Swap by swap: a minibinder for a TfoX domain protein

The target is a TfoX N-terminal domain-containing protein from Rhodobacterales.

Target sequence: MAVDPDFLDHVLDLFSGLGALRTGRMFSGVGIYAEEGAMFAMISGSGAVLMKSDDSTEAAYVAAGSTPFSYERKTGTREVRSLMSLPESALDDPEEAMAWARISLAPARVAAAEKRQAKARAKARTSKATTDAPPPKARRKAPAKASRKPPG

Starting binder: PRRRPATPRARRRLRRRLRRLFKRLLRYAKRKGSEIAFFLAFIVFFLIEENEEEALEILEDFLDD

The two are predicted to dock like this:
Amino acid sequence: MAVDPDFLDHVLDLFSGLGALRTGRMFSGVGIYAEEGAMFAMISGSGAVLMKSDDSTEAAYVAAGSTPFSYERKTGTREVRSLMSLPESALDDPEEAMAWARISLAPARVAAAEKRQAKARAKARTSKATTDAPPPKARRKAPAKASRKPPG
Amino acid sequence: PRRRPATPRARRRLRRRLRRLFKRLLRYAKRKGSEIAFFLAFIVFFLIEENEEEALEILEDFLDD
């Protein structure tokens, strides 16, 4: 199920104080990127806005009532703690939304830097001319041989 | 296990397993039309290069019977 374009526009407006934002659509979700490819938020097909988080930010999100993205397993609920829900109060409060976006930028920038390093190692290993990945796509970029692979 | 995947061989094995499980998740999502599985694939796609252990946990938890 695709993300509602009106809702996407609203969410992008909430975060517009960060400057230029880019989006990357993949499967049923949308990633929201700040500069340098730092994905700090994403929107699920069901309309959940999820913020990038790590150990340094998790407590703040929990204190505000956020929960990690979760899914059910036979043995119980599994949580993805690196993705915390945007507090509902922020959905109608651009100043609050911006505050949360700035909090999530730190882990997002760390992750983007690590992604760039991993991509550089993979490129060097294949020794192929690259089909550089521009804005985010379904898979990381690769030369003709490596770029045939599905995402992952 | 006496340590985390710190060796080059262990890390290569981890990445190979991640790729295999990711493809399985995509096939499952397409076969079932599962919105949760598609969104998990989206999440894992970004985690594979950022936090391989978390990506593996999600894939194994979801696909393990």

All structures and effects on binding described here are predicted by computer, and none has been measured.

Q: How does F46→Y, in the binder's second helix, compare with the starting design?

A: It ranks about the same, so the starting design remains the incumbent, the best so far. Phenylalanine lies against target Y33 and M39, while tyrosine keeps only M39. The added hydroxyl seems tolerated but finds no hydrogen-bond partner on the target.

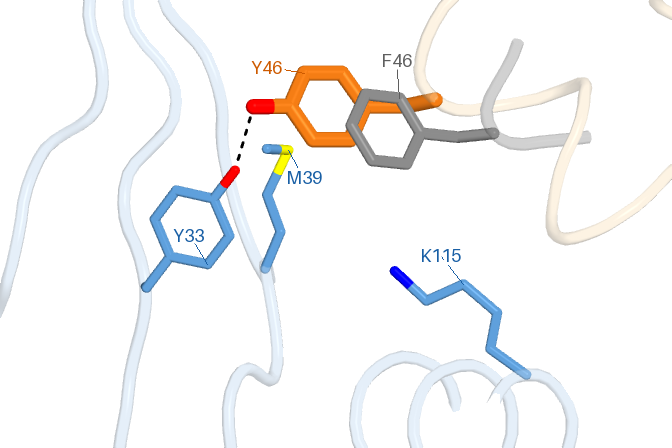
Binder F46→Y, with the old side chain gray, the new one orange, and target Y33, M39 and K115 blue. Dashes in these pictures mark polar contacts in a single prediction; a bond that most other predictions lack is treated as absent in the text.

Q: What about F38→S/L63→F, in the binder's second and third helices?

A: This variant ranks higher and becomes the incumbent. Binder F38 rested against target F27, whereas serine hydrogen-bonds to target S28. Binder F42 picks up F27, although binder F62 loses target Y71. Position 63 has no lasting target contact before or after. The new hydrogen bond is a plausible cause, but the two swaps cannot be credited separately.

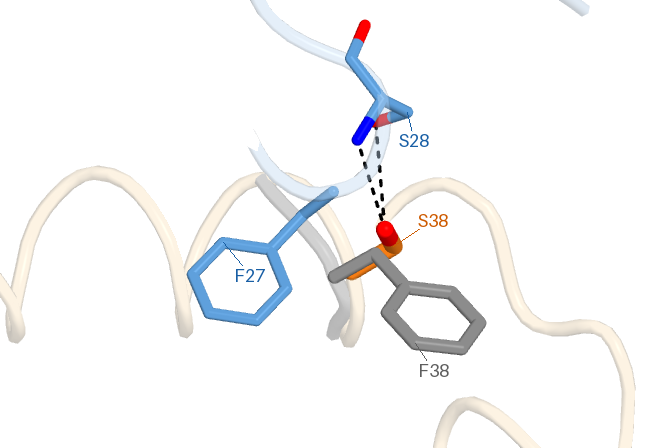
Binder F38→S beside target F27 and S28.

Q: What does reversing a charge with E35→K do?

A: The design ranks lower. Binder E35 touches M1 at the start of the target chain, and lysine gives that up. An acid may suit the chain's amino end better than a positive side chain does.

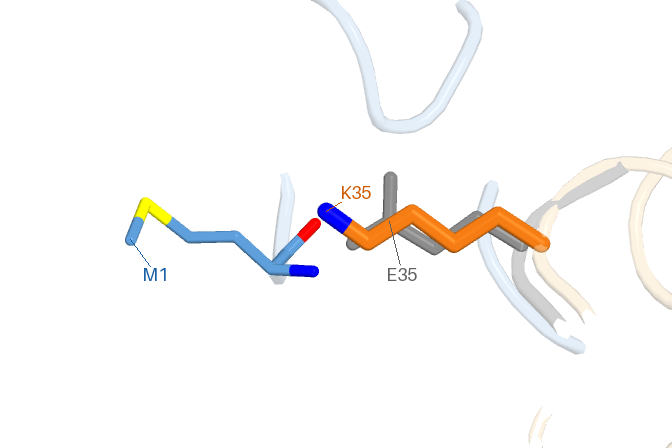
Binder E35→K with target M1.

Q: How does I36→M/E49→D, both in the second helix, fare?

A: It ranks lower than the incumbent. Methionine still meets target Y71, and the shorter acid still meets target K115. Elsewhere, binder A41 loses target F27 and binder D65 stops resting against target K74. Those losses may matter, and either swap could be responsible.

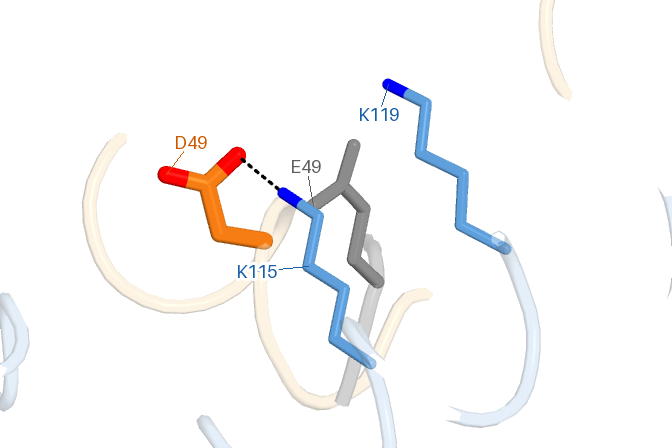
Binder E49→D near target K115 and K119.

Q: And E49→L on its own?

A: That ranks lower. Leucine lies against target K115 as glutamate did, but has no charge to offer the lysine, which may be the cost. Binder F62 also loses its packing against target R73, and new contacts with target F69 and M42 evidently do not compensate.

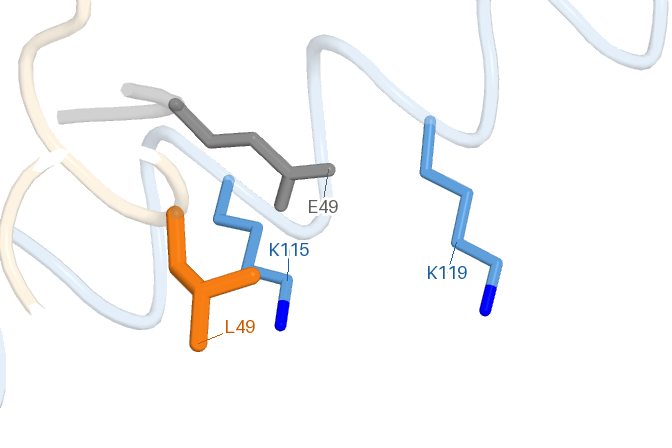
Binder E49→L with target K115 and K119.

Q: Where does L40→M/E49→A land?

A: It ranks far lower. In the incumbent, binder L40 touches target Y71 and binder E49 touches target K115. With a more flexible side chain at one position and a small, uncharged one at the other, the binder cannot be placed reliably, so there are no new contacts to interpret.

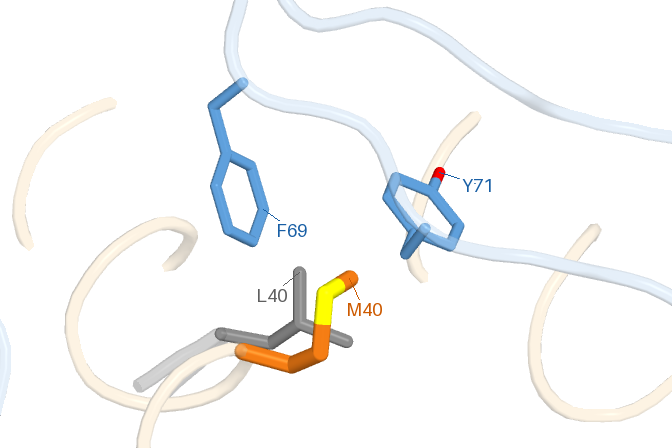
Binder L40→M beside target F69 and Y71.

Q: Does L47→M, in the second helix, make a difference?

A: Yes, it ranks higher and is carried forward with F38→S/L63→F. Leucine had no persistent target contact, and methionine only grazes target S82. Binder F62 also regains target Y71. Perhaps the unbranched side chain lets the helices settle better, but the direct contact explains little.

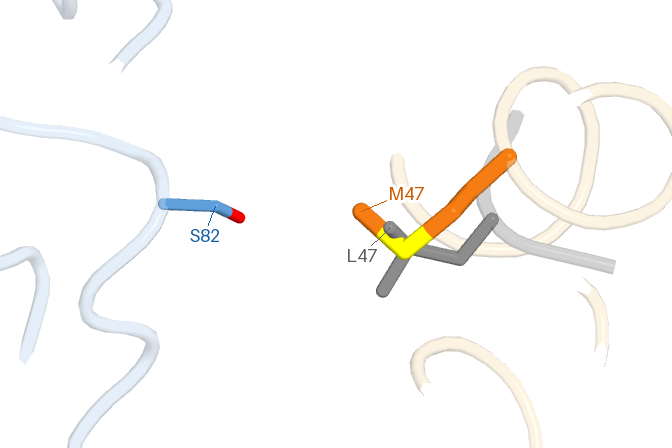
Binder L47→M near target S82.

Q: What happens with L26→M/F42→Y, in the first and second helices?

A: The variant ranks far lower, and its position on the target becomes uncertain. Binder L26 had covered target F27, while binder F42 sat among target M26, F27, G29, V30 and M42. A hydroxyl could be hard to accommodate in that largely nonpolar patch, though this pair does not isolate its effect.

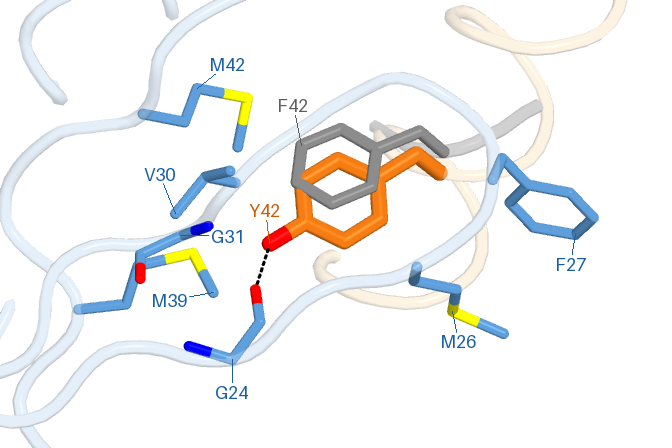
Binder F42→Y amid target M26, F27, V30 and M42.

Q: How is a hydroxyl received in the third helix, with F62→Y?

A: The ranking is far lower. Tyrosine preserves the contacts with target Y71 and R73, including the backbone hydrogen bond to R73. The losses lie elsewhere: the hydrogen bonds from binder E35 to target M1 and from binder D61 to target R78, and the contact of binder F39 with target G29. The local contacts do not explain so large a drop.

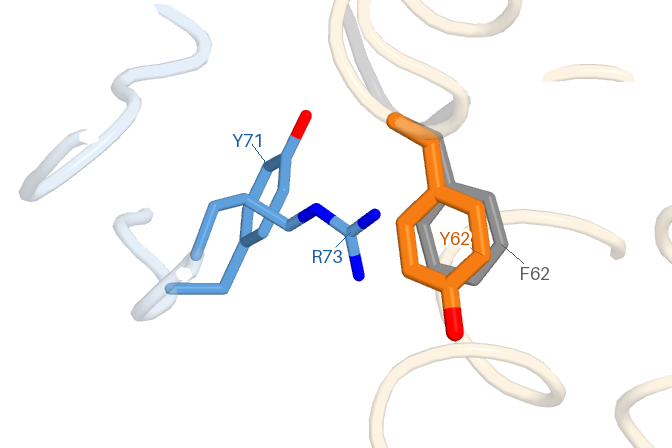
Binder F62→Y against target Y71 and R73.

Q: What does E49→L do now that the binder carries M47?

A: It ranks lower here too. In this incumbent, glutamate forms a salt bridge with target K115. Leucine touches both K115 and K119 of the target but cannot pair with their charges. The two leucine variants suggest that this lysine-bearing helix prefers an acidic neighbor.

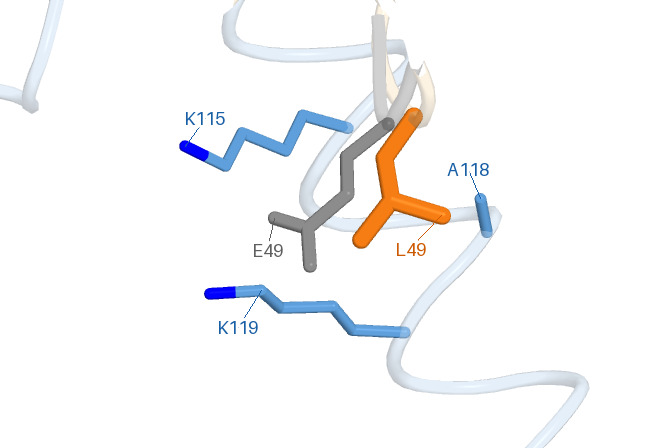
Binder E49→L alongside target K115, A118 and K119.

Q: What comes of I58→W/D65→Q, in the third helix and at the binder's tail?

A: This pair ranks far lower, and the binder shifts on the target. Binder I58 touched target V80, whereas the bulkier tryptophan meets Y71. Binder D65 made a salt bridge to target R73 and hydrogen bonds to K74 and T75, while glutamine merely brushes R73, T75 and R78. Hydrogen bonds to target S82 and R78 disappear as well. Added bulk and lost charge could both contribute.

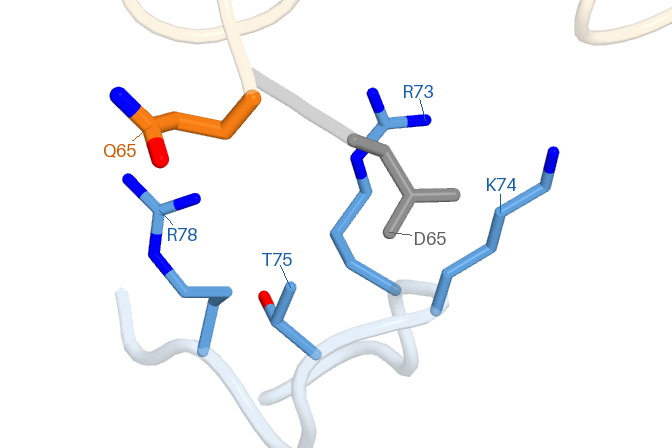
Binder D65→Q with target R73, K74, T75 and R78.

Q: How does F39→I, in the second helix, compare?

A: It ranks far lower. The ring reaches target G29, S44, L50 and F69, while isoleucine keeps only S44 and F69. Contacts made by other binder residues with target M1, Y71 and R78 also suffer. A shorter, branched side chain probably cannot fill the space that the ring spans.

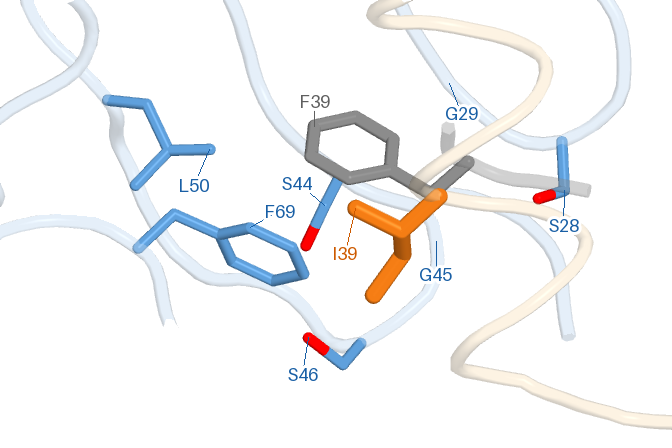
Binder F39→I among target G29, S44, L50 and F69.

Q: What about F42→Y/F62→M?

A: This variant falls far lower in rank, with no dependable placement on the target. The swaps alter both the ring in the patch around target M26 and the ring against target Y71 and R73. Both variants containing Y42 fare this way, which casts suspicion on it, but each carries a second swap.

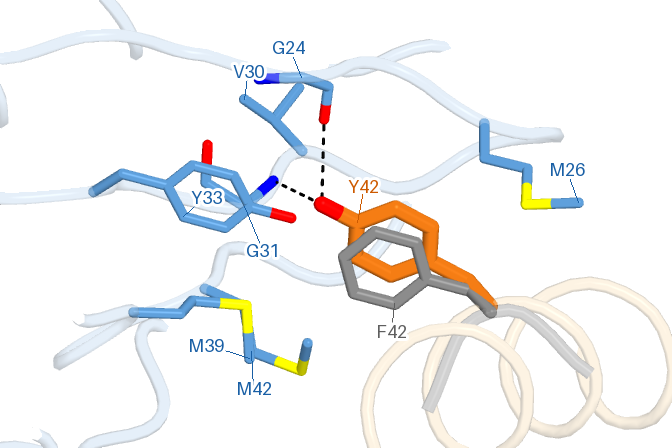
Binder F42→Y with target M26, V30, Y33 and M42.

Q: What does the charge reversal E54→K do in the third helix?

A: The rank is about level, and the incumbent stays. Glutamate hydrogen-bonds to target S82, while lysine finds no regular partner. Meanwhile, binder Y28 gains a hydrogen bond to target R73 and binder L40 reaches target F69. Either the S82 bond matters little or these gains offset its loss.

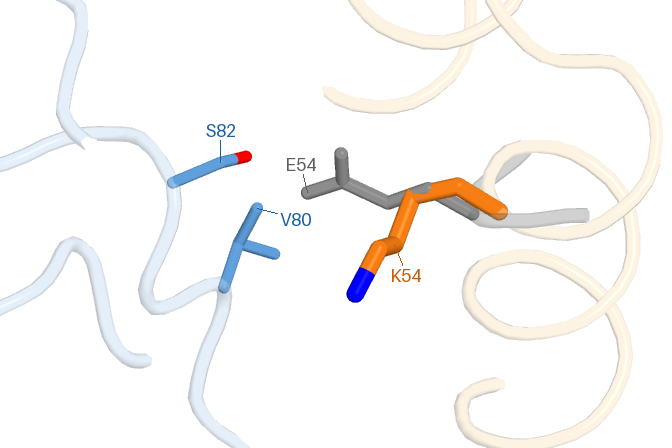
Binder E54→K near target V80 and S82.

Q: Where does L40→F/D64→Q, in the second helix and the tail, rank?

A: Far lower. Phenylalanine adds target F69 to the existing Y71 contact, but glutamine loses the backbone hydrogen bond to target R78 and only skims R73. Binder E35 moves from target M1 to S46, and binder I36 loses Y71. The larger ring may disturb its neighbors, or the tail may lose its anchor.

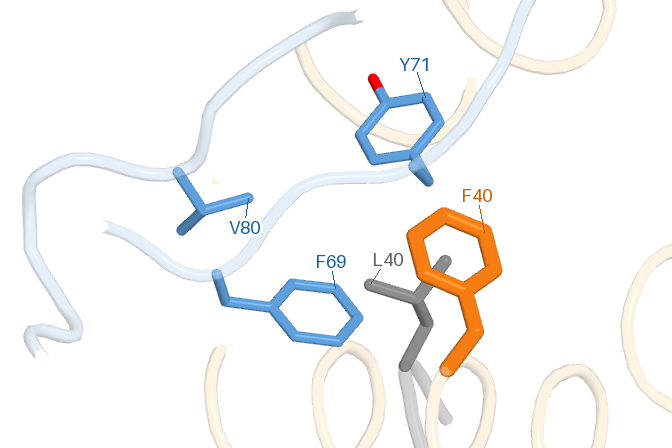
Binder L40→F beside target F69, Y71 and V80.

Q: What happens when F46→N puts a small polar side chain in the second helix?

A: It ranks higher and takes over as the incumbent. Just before this swap, binder F46 touches only target M39. Asparagine keeps that contact and adds a hydrogen bond to target Y33. Since tyrosine here changed little, the benefit probably comes from a polar group at a suitable reach, more than from polarity alone.

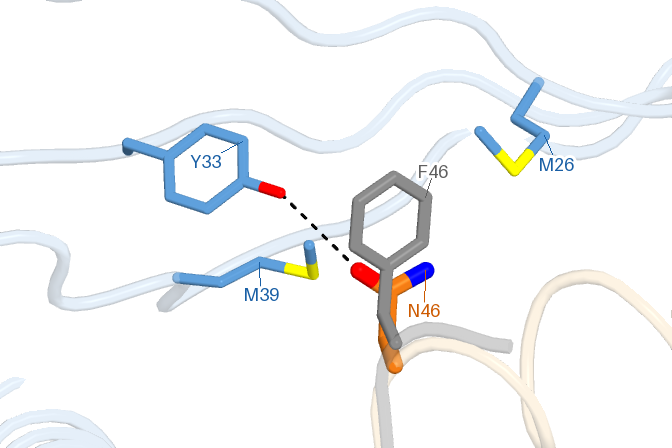
Binder F46→N with target M26, Y33 and M39.

The best design overall carries F38→S/F46→N/L47→M/L63→F. It ranks far higher than the start, and its interface is predicted with confidence.

Final binder: PRRRPATPRARRRLRRRLRRLFKRLLRYAKRKGSEIASFLAFIVFNMIEENEEEALEILEDFFDD

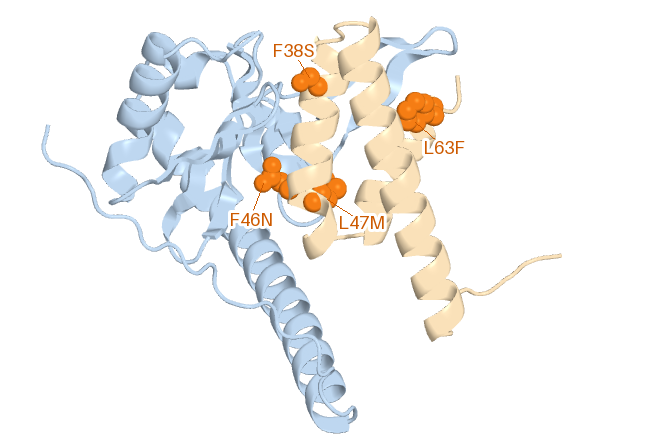
The final complex, with the target pale blue, the binder pale orange, and side chains that differ from the start as orange spheres.

Against this target, the predictions favor a nonpolar core on the binder's second helix. Phenylalanine at 39 reaches target L50 and F69, and phenylalanine at 42 sits among target M26, V30 and M42. Binder F22, L26, A41 and F45 surround target F27, while binder I36, L40 and F62 meet target Y71. Beside this core, the favored side chains are small and able to hydrogen-bond: asparagine at 46 for target Y33 and, less certainly, serine at 38 for target S28. Methionine is preferred to leucine at 47, for unclear reasons.

The predictions also favor acids facing the target's basic residues: binder E49 near target K115 and K119, binder E50 paired with target K52, and an aspartate-rich tail along target R73 to R78. They argue against isoleucine at 39, tyrosine at 62, leucine at 49 and lysine at 35. Tyrosine at 42, methionine or phenylalanine at 40, tryptophan at 58 and glutamine in the tail also look risky for predicted binding, though each appears only alongside another swap.